User: What surface does this minibinder cover on its target, thiamine diphosphokinase from Aurantimonadaceae?

Target sequence: MSRFSILLAGHIAPTPALIAAVEGTRVIAADDGLRHAAELQVTPELWVGDFDSSPPRPAIELTSLPREPYPRDKAMTDGEIAIEAALTRGATGLLLVGALSGPRSDHAFAHLILALRYAARGVDVELFDGIERAWPLGPDRRAFDLAPGMQFSILKFSDLSGLTISGAKWPLDAVDLPFHSILTQSNEALGPIAVTVRQGTALLVAQADPKVR

Starting binder: MKLDDSTSEEEALDYLFDFAEEAEISEEGQKKAIQFLDDNKEYFEKSKRLKSYYNFAKIFFEEGEFKLFLELFR

Structure prediction before any mutation:
């Protein structure tokens, strides 16, 4: 298993949990996501992005931190470029850092879509900003090691069928939900939970254990 | 300038950023910023956090990218 951390430009809290999660992974930074590297105590092996921002920056080549510019007339975001670079380098799992929030909600939403797109291609994807974690869901039953009292939600991106949640305060057994339903918001773990989504596109989003904040 | 055990991590980072600012202004400032790193290598190596800032400063200062260092890491 070759796990890569992708540093993105959203907000993070450099908590001990986030620092531990990135420790020992291979790291690629996308554009301004590099700013997180020092607080996370990592040195990315690659820094990618469109370096022709406004105002233009000169093209630079850092001898100890390689830059890899990509063609701009392809419709790829910096995050997508970084993930494709990780996959080319043998990534089998991704940790997206700085993806869940930030000053612009449209960028955060795009990062969620990106995570779902790569999960649909069979890539193991997790998002973590130091406080919130998120995972794409699928048809195979999956366990999540949440502590008692942790809050979580299922964010839907389609109608869902066969949604099963066990180990939670409000369990579900093979229910079908329309896209607009908010039934899956603000659930609570009683300990480890398990989730299955037979059909549809969804994320599990969990808040950090309030006892360790 | 030489840091010692009474200098907190935040103070050390503040000095680092101040030297990078002076390096944007003059060649003398650039020499001082590089000298500051060299003089204080042992101090910055005391913690993983400080070591990480030191390593990025070395990379960016050797490439003459003092402004970009400030934009990313301050």
């Amino acid at each position: 298993m070759s796990r890569f951390s992708i540093l993105l430009a959203g907000h993070i809290a450099p908590t001990p949990a986030l620092i531990a999660a990135v420790e020992g992974t291979r790291v690629i930074a996308a554009d301004d996501g590099l700013r997180h590297a020092a607080e996370l105590q990592v040195t990315p092996e690659l820094w990618v992005g469109d370096f022709d921002s406004s105002p233009p920056r000169p093209a630079i080549e850092l001898t100890s931190l390689p830059r890899e510019p990509y063609p701009r007339d392809k419709a790829m975001t910096d995050g997508e470029i970084a993930i494709e670079a990780a996959l080319t380098r043998g990534a089998t799992g991704l940790l997206l850092v700085g993806a869940l929030s930030g000053p612009r909600s449209d960028h955060a939403f795009a990062h969620l879509i990106l995570a779902l797109r790569y999960a649909a291609r069979g890539v193991d994807v997790e998002l973590f900003d130091g406080i919130e974690r998120a995972w794409p869901l699928g048809p195979d039953r999956r366990a999540f090691d949440l502590a008692p009292g942790m809050q979580f939600s299922i964010l839907k991106f389609s109608d869902l069928s066969g949604l099963t949640i066990s180990g939670a305060k409000w369990p579900l057994d093979a229910v079908d939900l329309p896209f607009h339903s908010i039934l899956t918001q603000s659930n609570e773990a009683l300990g480890p939970i398990a989730v299955t989504v037979r059909q549809g596109t969804a994320l599990l989003v969990a808040q950090a254990d309030p006892k360790v904040r | 300038m030489k840091l010692d055990d009474s200098t907190s991590e935040e103070e050390a980072l503040d000095y680092l950023f101040d030297f990078a600012e002076e390096a944007e202004i003059s060649e003398e400032g650039q020499k001082k910023a590089i000298q500051f790193l060299d003089d204080n290598k042992e101090y910055f190596e005391k913690s993983k956090r400080l070591k990480s800032y030191y390593n990025f400063a070395k990379i960016f200062f050797e490439e003459g990218e003092f402004k970009l260092f400030l934009e990313l890491f301050r």

Expert: It covers a largely hydrophobic patch formed by the target's helical residues L34, A37 and A38 and strand residues W47, I60 and L62, with charged and polar groups nearby. The binder meets it with helices 3 and 4. All structures and outcomes here are computed rather than measured, with each effect judged by comparing predicted interfaces.

User: What does L68→W do in the binder?

Expert: It scores level with the starting design, which remains the current lead. On helix 4, leucine only grazes target W47, R57 and I60, while tryptophan reaches P55 and P58. Contacts with target I60, L62 and S64 are lost elsewhere, perhaps cancelling that gain.

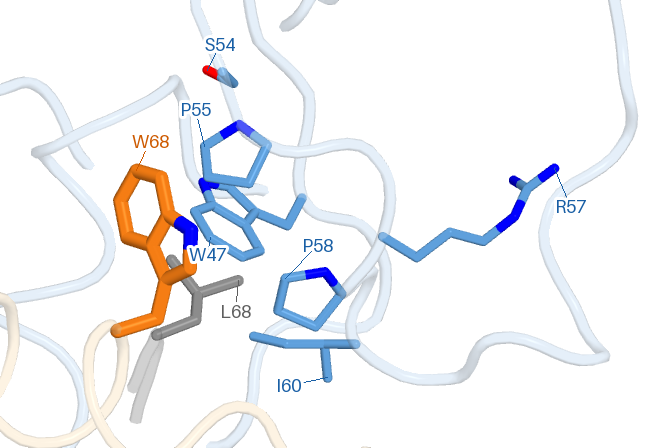
L68→W, with the old side chain gray, the new one orange and target residues, including W47, P55 and P58, blue. Here and below, any dashes link polar atoms that lie close in one sampled model; some don't hold up in repeat predictions, and the text doesn't count them.

User: What about R49→K, F56→R, E63→Y and E65→D together?

Expert: This variant scores far below the lead. Binder F56 had rested against target L34, A37, A38 and P44, where a charged arginine would plausibly be costly. However, the variant cannot be placed reliably, and no single mutation can be blamed.

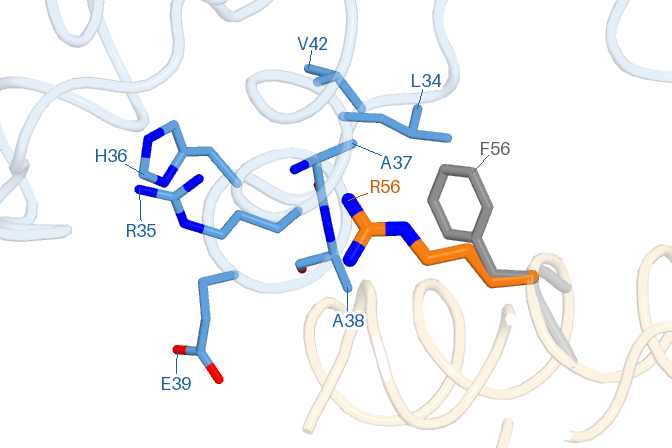
F56→R laid onto the earlier pose, near target L34, A37 and A38.

User: And F56→I, E65→Q, L68→W and L72→I?

Expert: The combination is computed to be favorable and becomes the current lead. Binder I56 keeps only target L34 from the ring's former partners, and Q65 loosens its touch on target I60. Meanwhile, W68 settles against target W47 and R57, and I72 adds L34 to R35 and W47.

Elsewhere, binder S52 and N55 gain hydrogen bonds to the target's V42 backbone and T43, while salt bridges to target E23 and E39 disappear. The helices may fit better overall, but the credit belongs to the set.

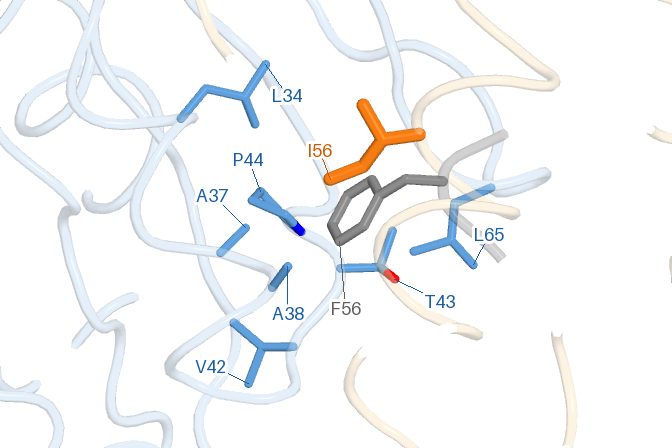
F56→I beside target L34, A37, A38 and P44.

User: How do Y53→E and E63→Q fare?

Expert: They score far below the new lead. Glutamate at binder position 53 still meets target A38, as tyrosine did, and Q63 brushes target I60 and E61, where E63 had no stable contact. Trading a ring for a charge beside alanine may be the cost, though the contacts change little.

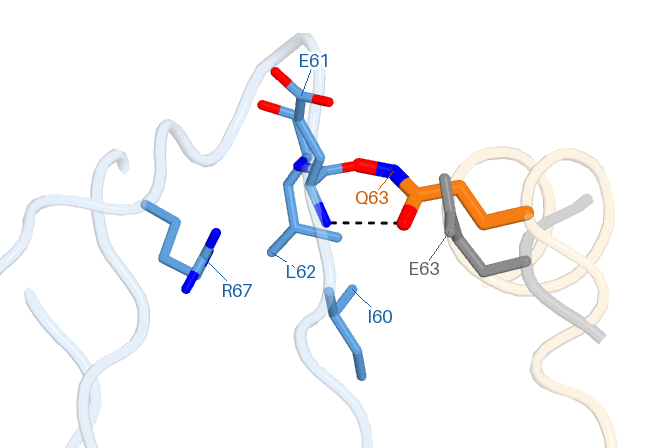
E63→Q near target I60, E61 and L62.

User: What happens with F60→E, E63→L, W68→I and I72→Y?

Expert: That set is computed to be strongly unfavorable, and no dependable pose emerges. In the lead, binder F60, W68 and I72 all touch target W47, while E63 has no steady partner. Adding charge to that cluster while reshaping its other side chains probably spoils the fit.

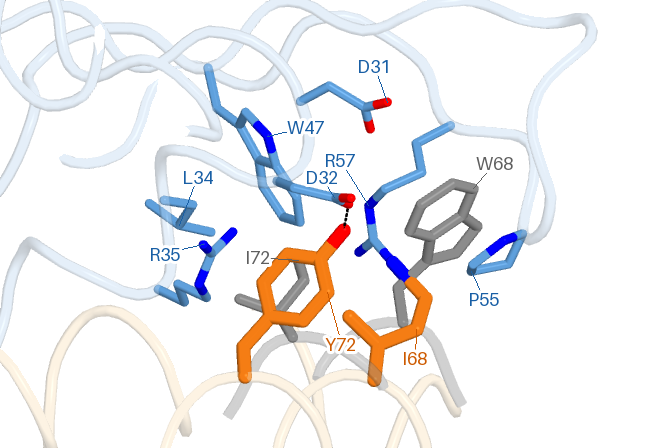
I72→Y and W68→I with target L34, R35, W47 and R57.

User: What does Y53→E do alone?

Expert: Alone, it also scores far below the lead. Tyrosine lay against target A38, which glutamate now scarcely reaches, and binder F60 loses target L62. This mutation is therefore enough for a large loss, possibly because a short, charged side chain covers a nonpolar spot poorly.

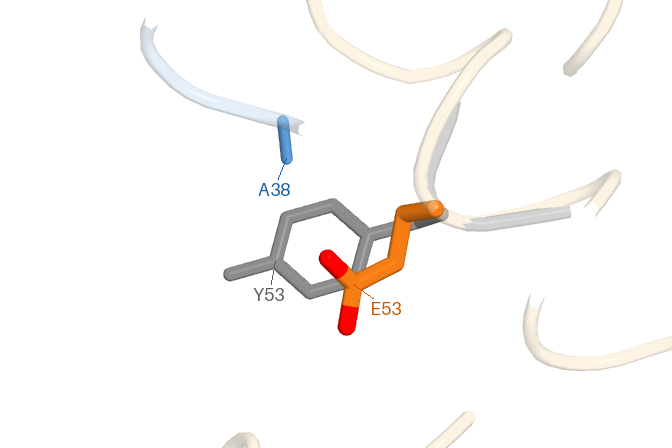
Y53→E beside target A38.

User: How about S52→T, N55→R, I59→V and F60→R?

Expert: The variant falls far below the lead in score, with no trustworthy placement. It alters the binder residues that hydrogen-bond to target V42 and T43, along with those covering L62. Arginine seems ill suited to F60's hydrophobic surroundings, but its effect is not isolated.

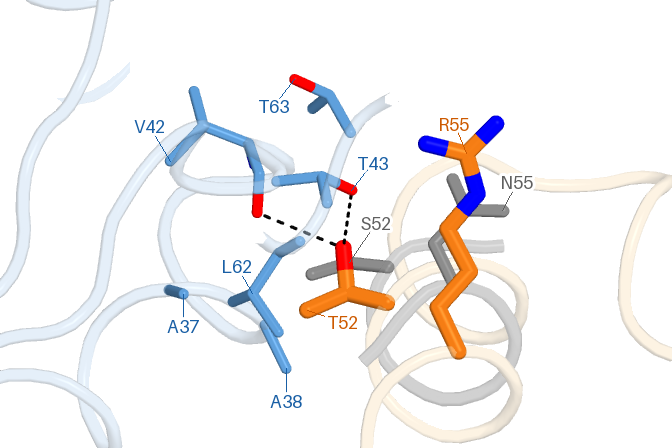
S52→T and N55→R near target A38, V42 and T43.

User: And K48→N, R49→V, N55→L and F60→V?

Expert: These are computed to be highly unfavorable. Binder K48, R49 and N55 had touched target Q41, A38 and T43 respectively, and the new contacts are too uncertain to describe. Leucine cannot make asparagine's side-chain hydrogen bond, and valine may be too short to span target L34, W47 and L62 as F60 does.

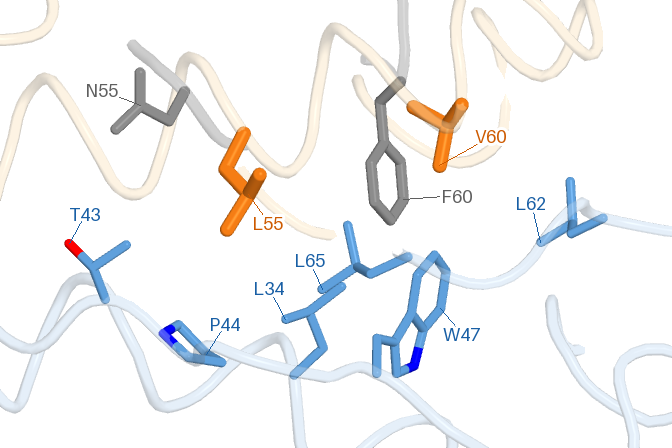
F60→V and N55→L with target L34, T43, W47 and L62.

User: What comes of F60→L with F73→Y?

Expert: The pair scores below the lead. Binder L60 retains target W47 but gives up L34 and L62, while Y73 retains target R35 but no longer rests on L34. Thinner coverage of these leucines is a likely explanation, even though both substitutions are chemically mild.

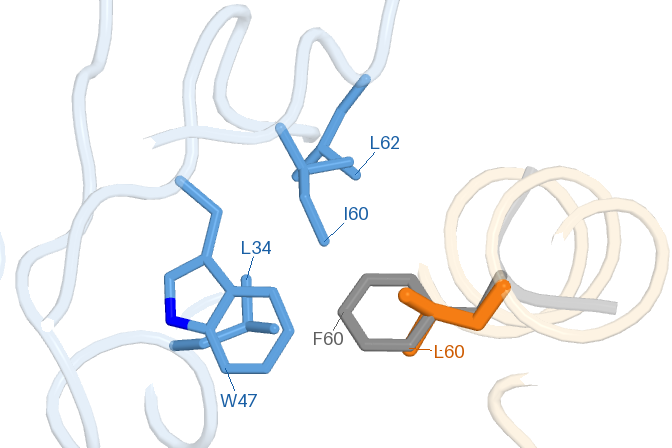
F60→L among target L34, W47, I60 and L62.

User: What does S52→V do?

Expert: It scores above the lead and is carried forward. Serine touched target A38 and hydrogen-bonded to the V42 backbone. Valine gives up that bond but nestles among target A37, A38, Q41 and V42. Filling this spot with a branched nonpolar group appears to be worth more than the hydrogen bond, which serine could also make with water.

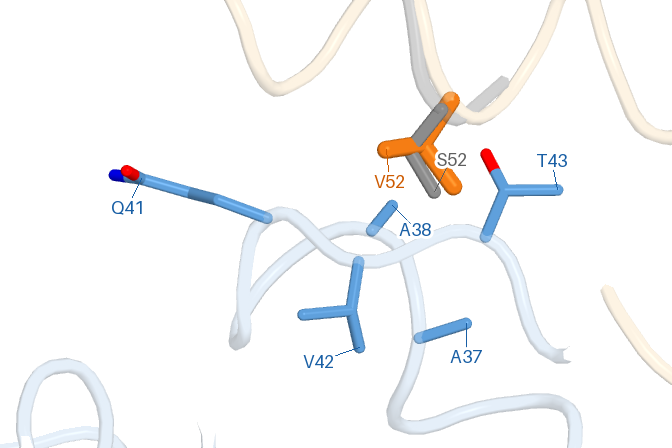
S52→V beside target A37, A38, Q41 and V42.

User: And F73→Y by itself on this lead?

Expert: It is computed to be unfavorable. Phenylalanine lies against target L34 and R35. Tyrosine keeps R35 but exchanges its packing on L34 for a hydrogen bond to that residue's backbone, and binder R49 regains a salt bridge to target E39. The added polar contacts apparently do not repay the lost hydrophobic one.

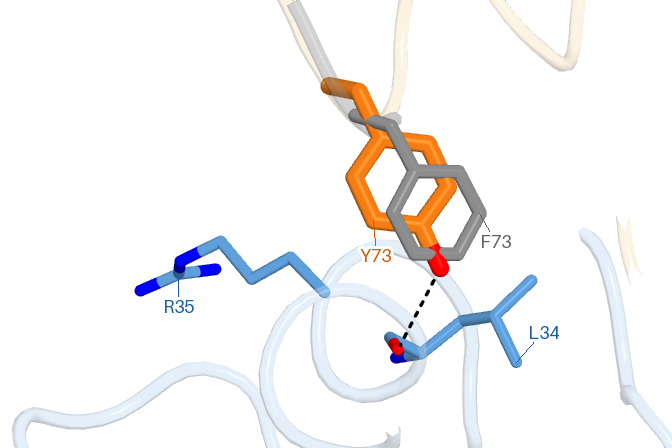
F73→Y next to target L34 and R35.

User: What about K46→N, R49→K, V52→P and W68→L?

Expert: Together they score far below the lead. Binder position 46 has no steady contact either way, K49 lets go of target A38, P52 loses target A37 and V42, and L68 loses target R57. Other contacts with target Q41, L34 and L62 also vanish. Proline may distort helix 3, although the other mutations could contribute.

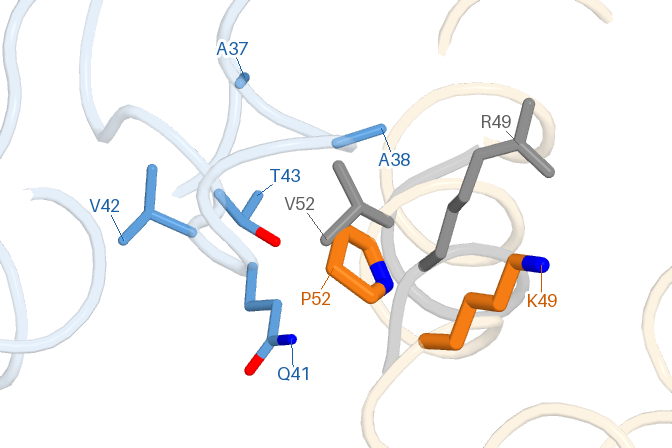
V52→P and R49→K near target A37, A38, Q41 and V42.

User: How do the binder mutations I25→D and I34→L fare?

Expert: This pair is computed to be favorable, making it the current lead. The positions lie in binder helices 1 and 2, and neither touches the target steadily before or after. An effect on the binder's own fold is possible, but the contacts do not explain the gain.

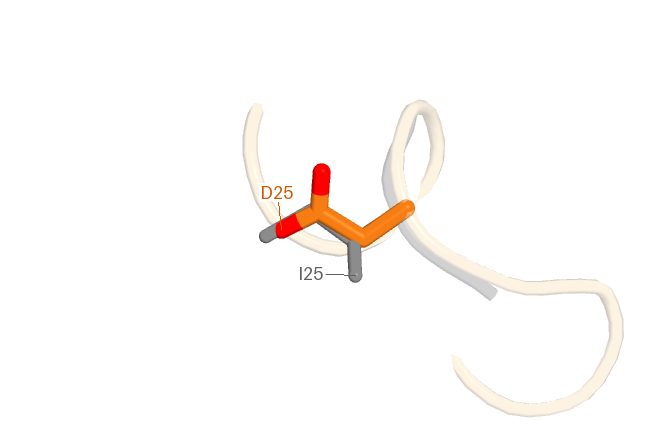
I25→D, with no target residue close enough to draw.

User: What follows from F60→P and E63→A?

Expert: The result scores far below the lead. Binder F60 had spanned target L34, W47, I60 and L62, and proline holds none of them. Alanine drops E63's faint touch on target I60, and binder E71 loses its salt bridge to target R57. Removing the ring and disturbing the helix could both matter.

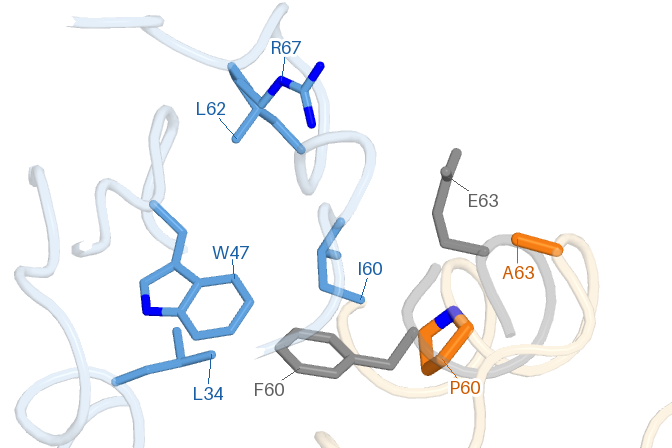
F60→P and E63→A with target L34, W47, I60 and L62.

User: And Y53→V with N55→G?

Expert: They are computed to be very unfavorable, and the binder adopts a different pose. Position 53 leaves target A38 for A108 and F109, while glycine lacks asparagine's hydrogen bond to target T43. The move suggests that the original site has lost its hold, so the new contacts should not be read as a gain.

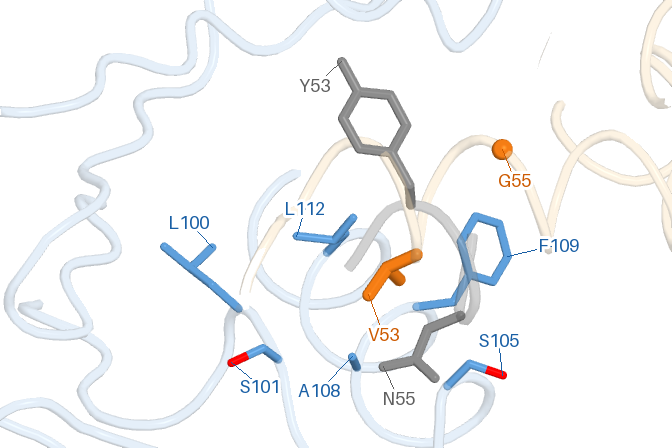
Y53→V and N55→G, with the old binder laid onto the new pose, near target A108 and F109.

User: What do K48→Q and I56→V do?

Expert: This variant scores below the lead. Glutamine touches target Q41 just as lysine did, but valine, one carbon smaller than isoleucine, hardly reaches target L34. That gap is the likelier cause, though neither mutation is tested alone.

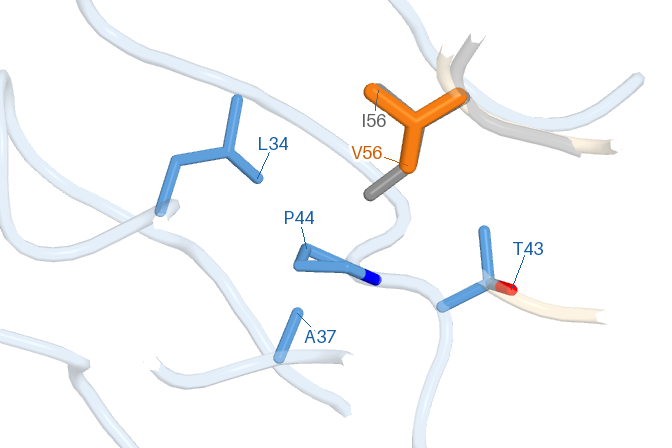
I56→V near target L34, A37 and P44.

User: How about W68→L and E71→Y?

Expert: The change is computed to be unfavorable. Binder W68 covered target W47, R57 and P58, whereas leucine reaches only W47. Tyrosine replaces E71's salt bridge to target R57 with glancing contacts on D32 and R57, and binder I59 loses target L62. Both mutations loosen the hold on R57, which may explain the decline.

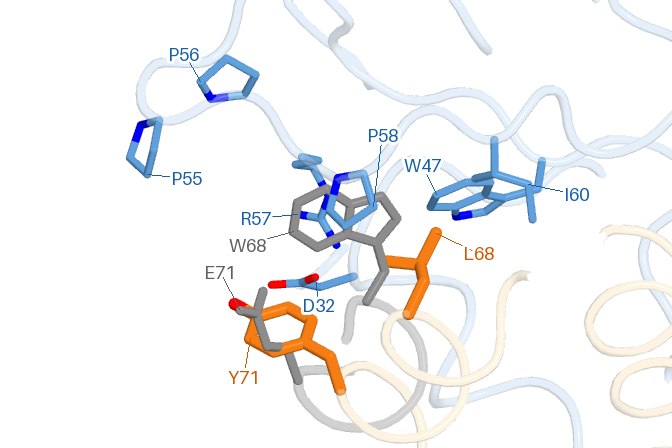
W68→L and E71→Y beside target D32, W47, R57 and P58.

User: Which design is best overall, and what does this target want?

Expert: The best carries I25→D, I34→L, S52→V, F56→I, E65→Q, L68→W and L72→I. It scores far above the start, and its interface is predicted with confidence.

Final binder: MKLDDSTSEEEALDYLFDFAEEAEDSEEGQKKALQFLDDNKEYFEKSKRLKVYYNIAKIFFEEGQFKWFLEIFR

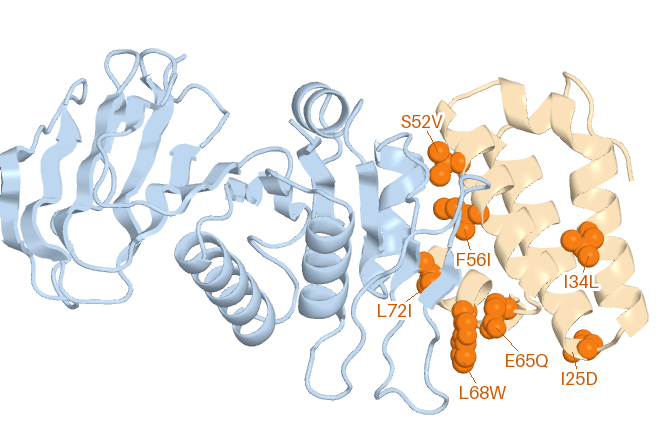
The whole final complex, with the target pale blue, the binder pale orange and side chains that differ from the start as orange spheres.

The predictions favor a well-fitted hydrophobic face. On binder helix 3, that means a small branched V52 against target A37 and A38, aromatic Y53 on A38, I56 reaching target L34, I59 on target L62, and the F60 ring across target L34, W47, I60 and L62. On helix 4, they favor broad W68 over target W47, R57 and P58, with nonpolar I72 and F73 against target L34 and R35. Around this face, binder N55 hydrogen-bonds to target T43, and E71 pairs with target R57.

The preferences at binder positions 52, 53 and 73 rest on single mutations, while the others are inferred from combinations. The predictions argue against glutamate at 53, charge at 56 or 60, a hydroxyl on the ring at 73, proline or glycine at the helix 3 positions tried, and trimming I56, F60 or W68.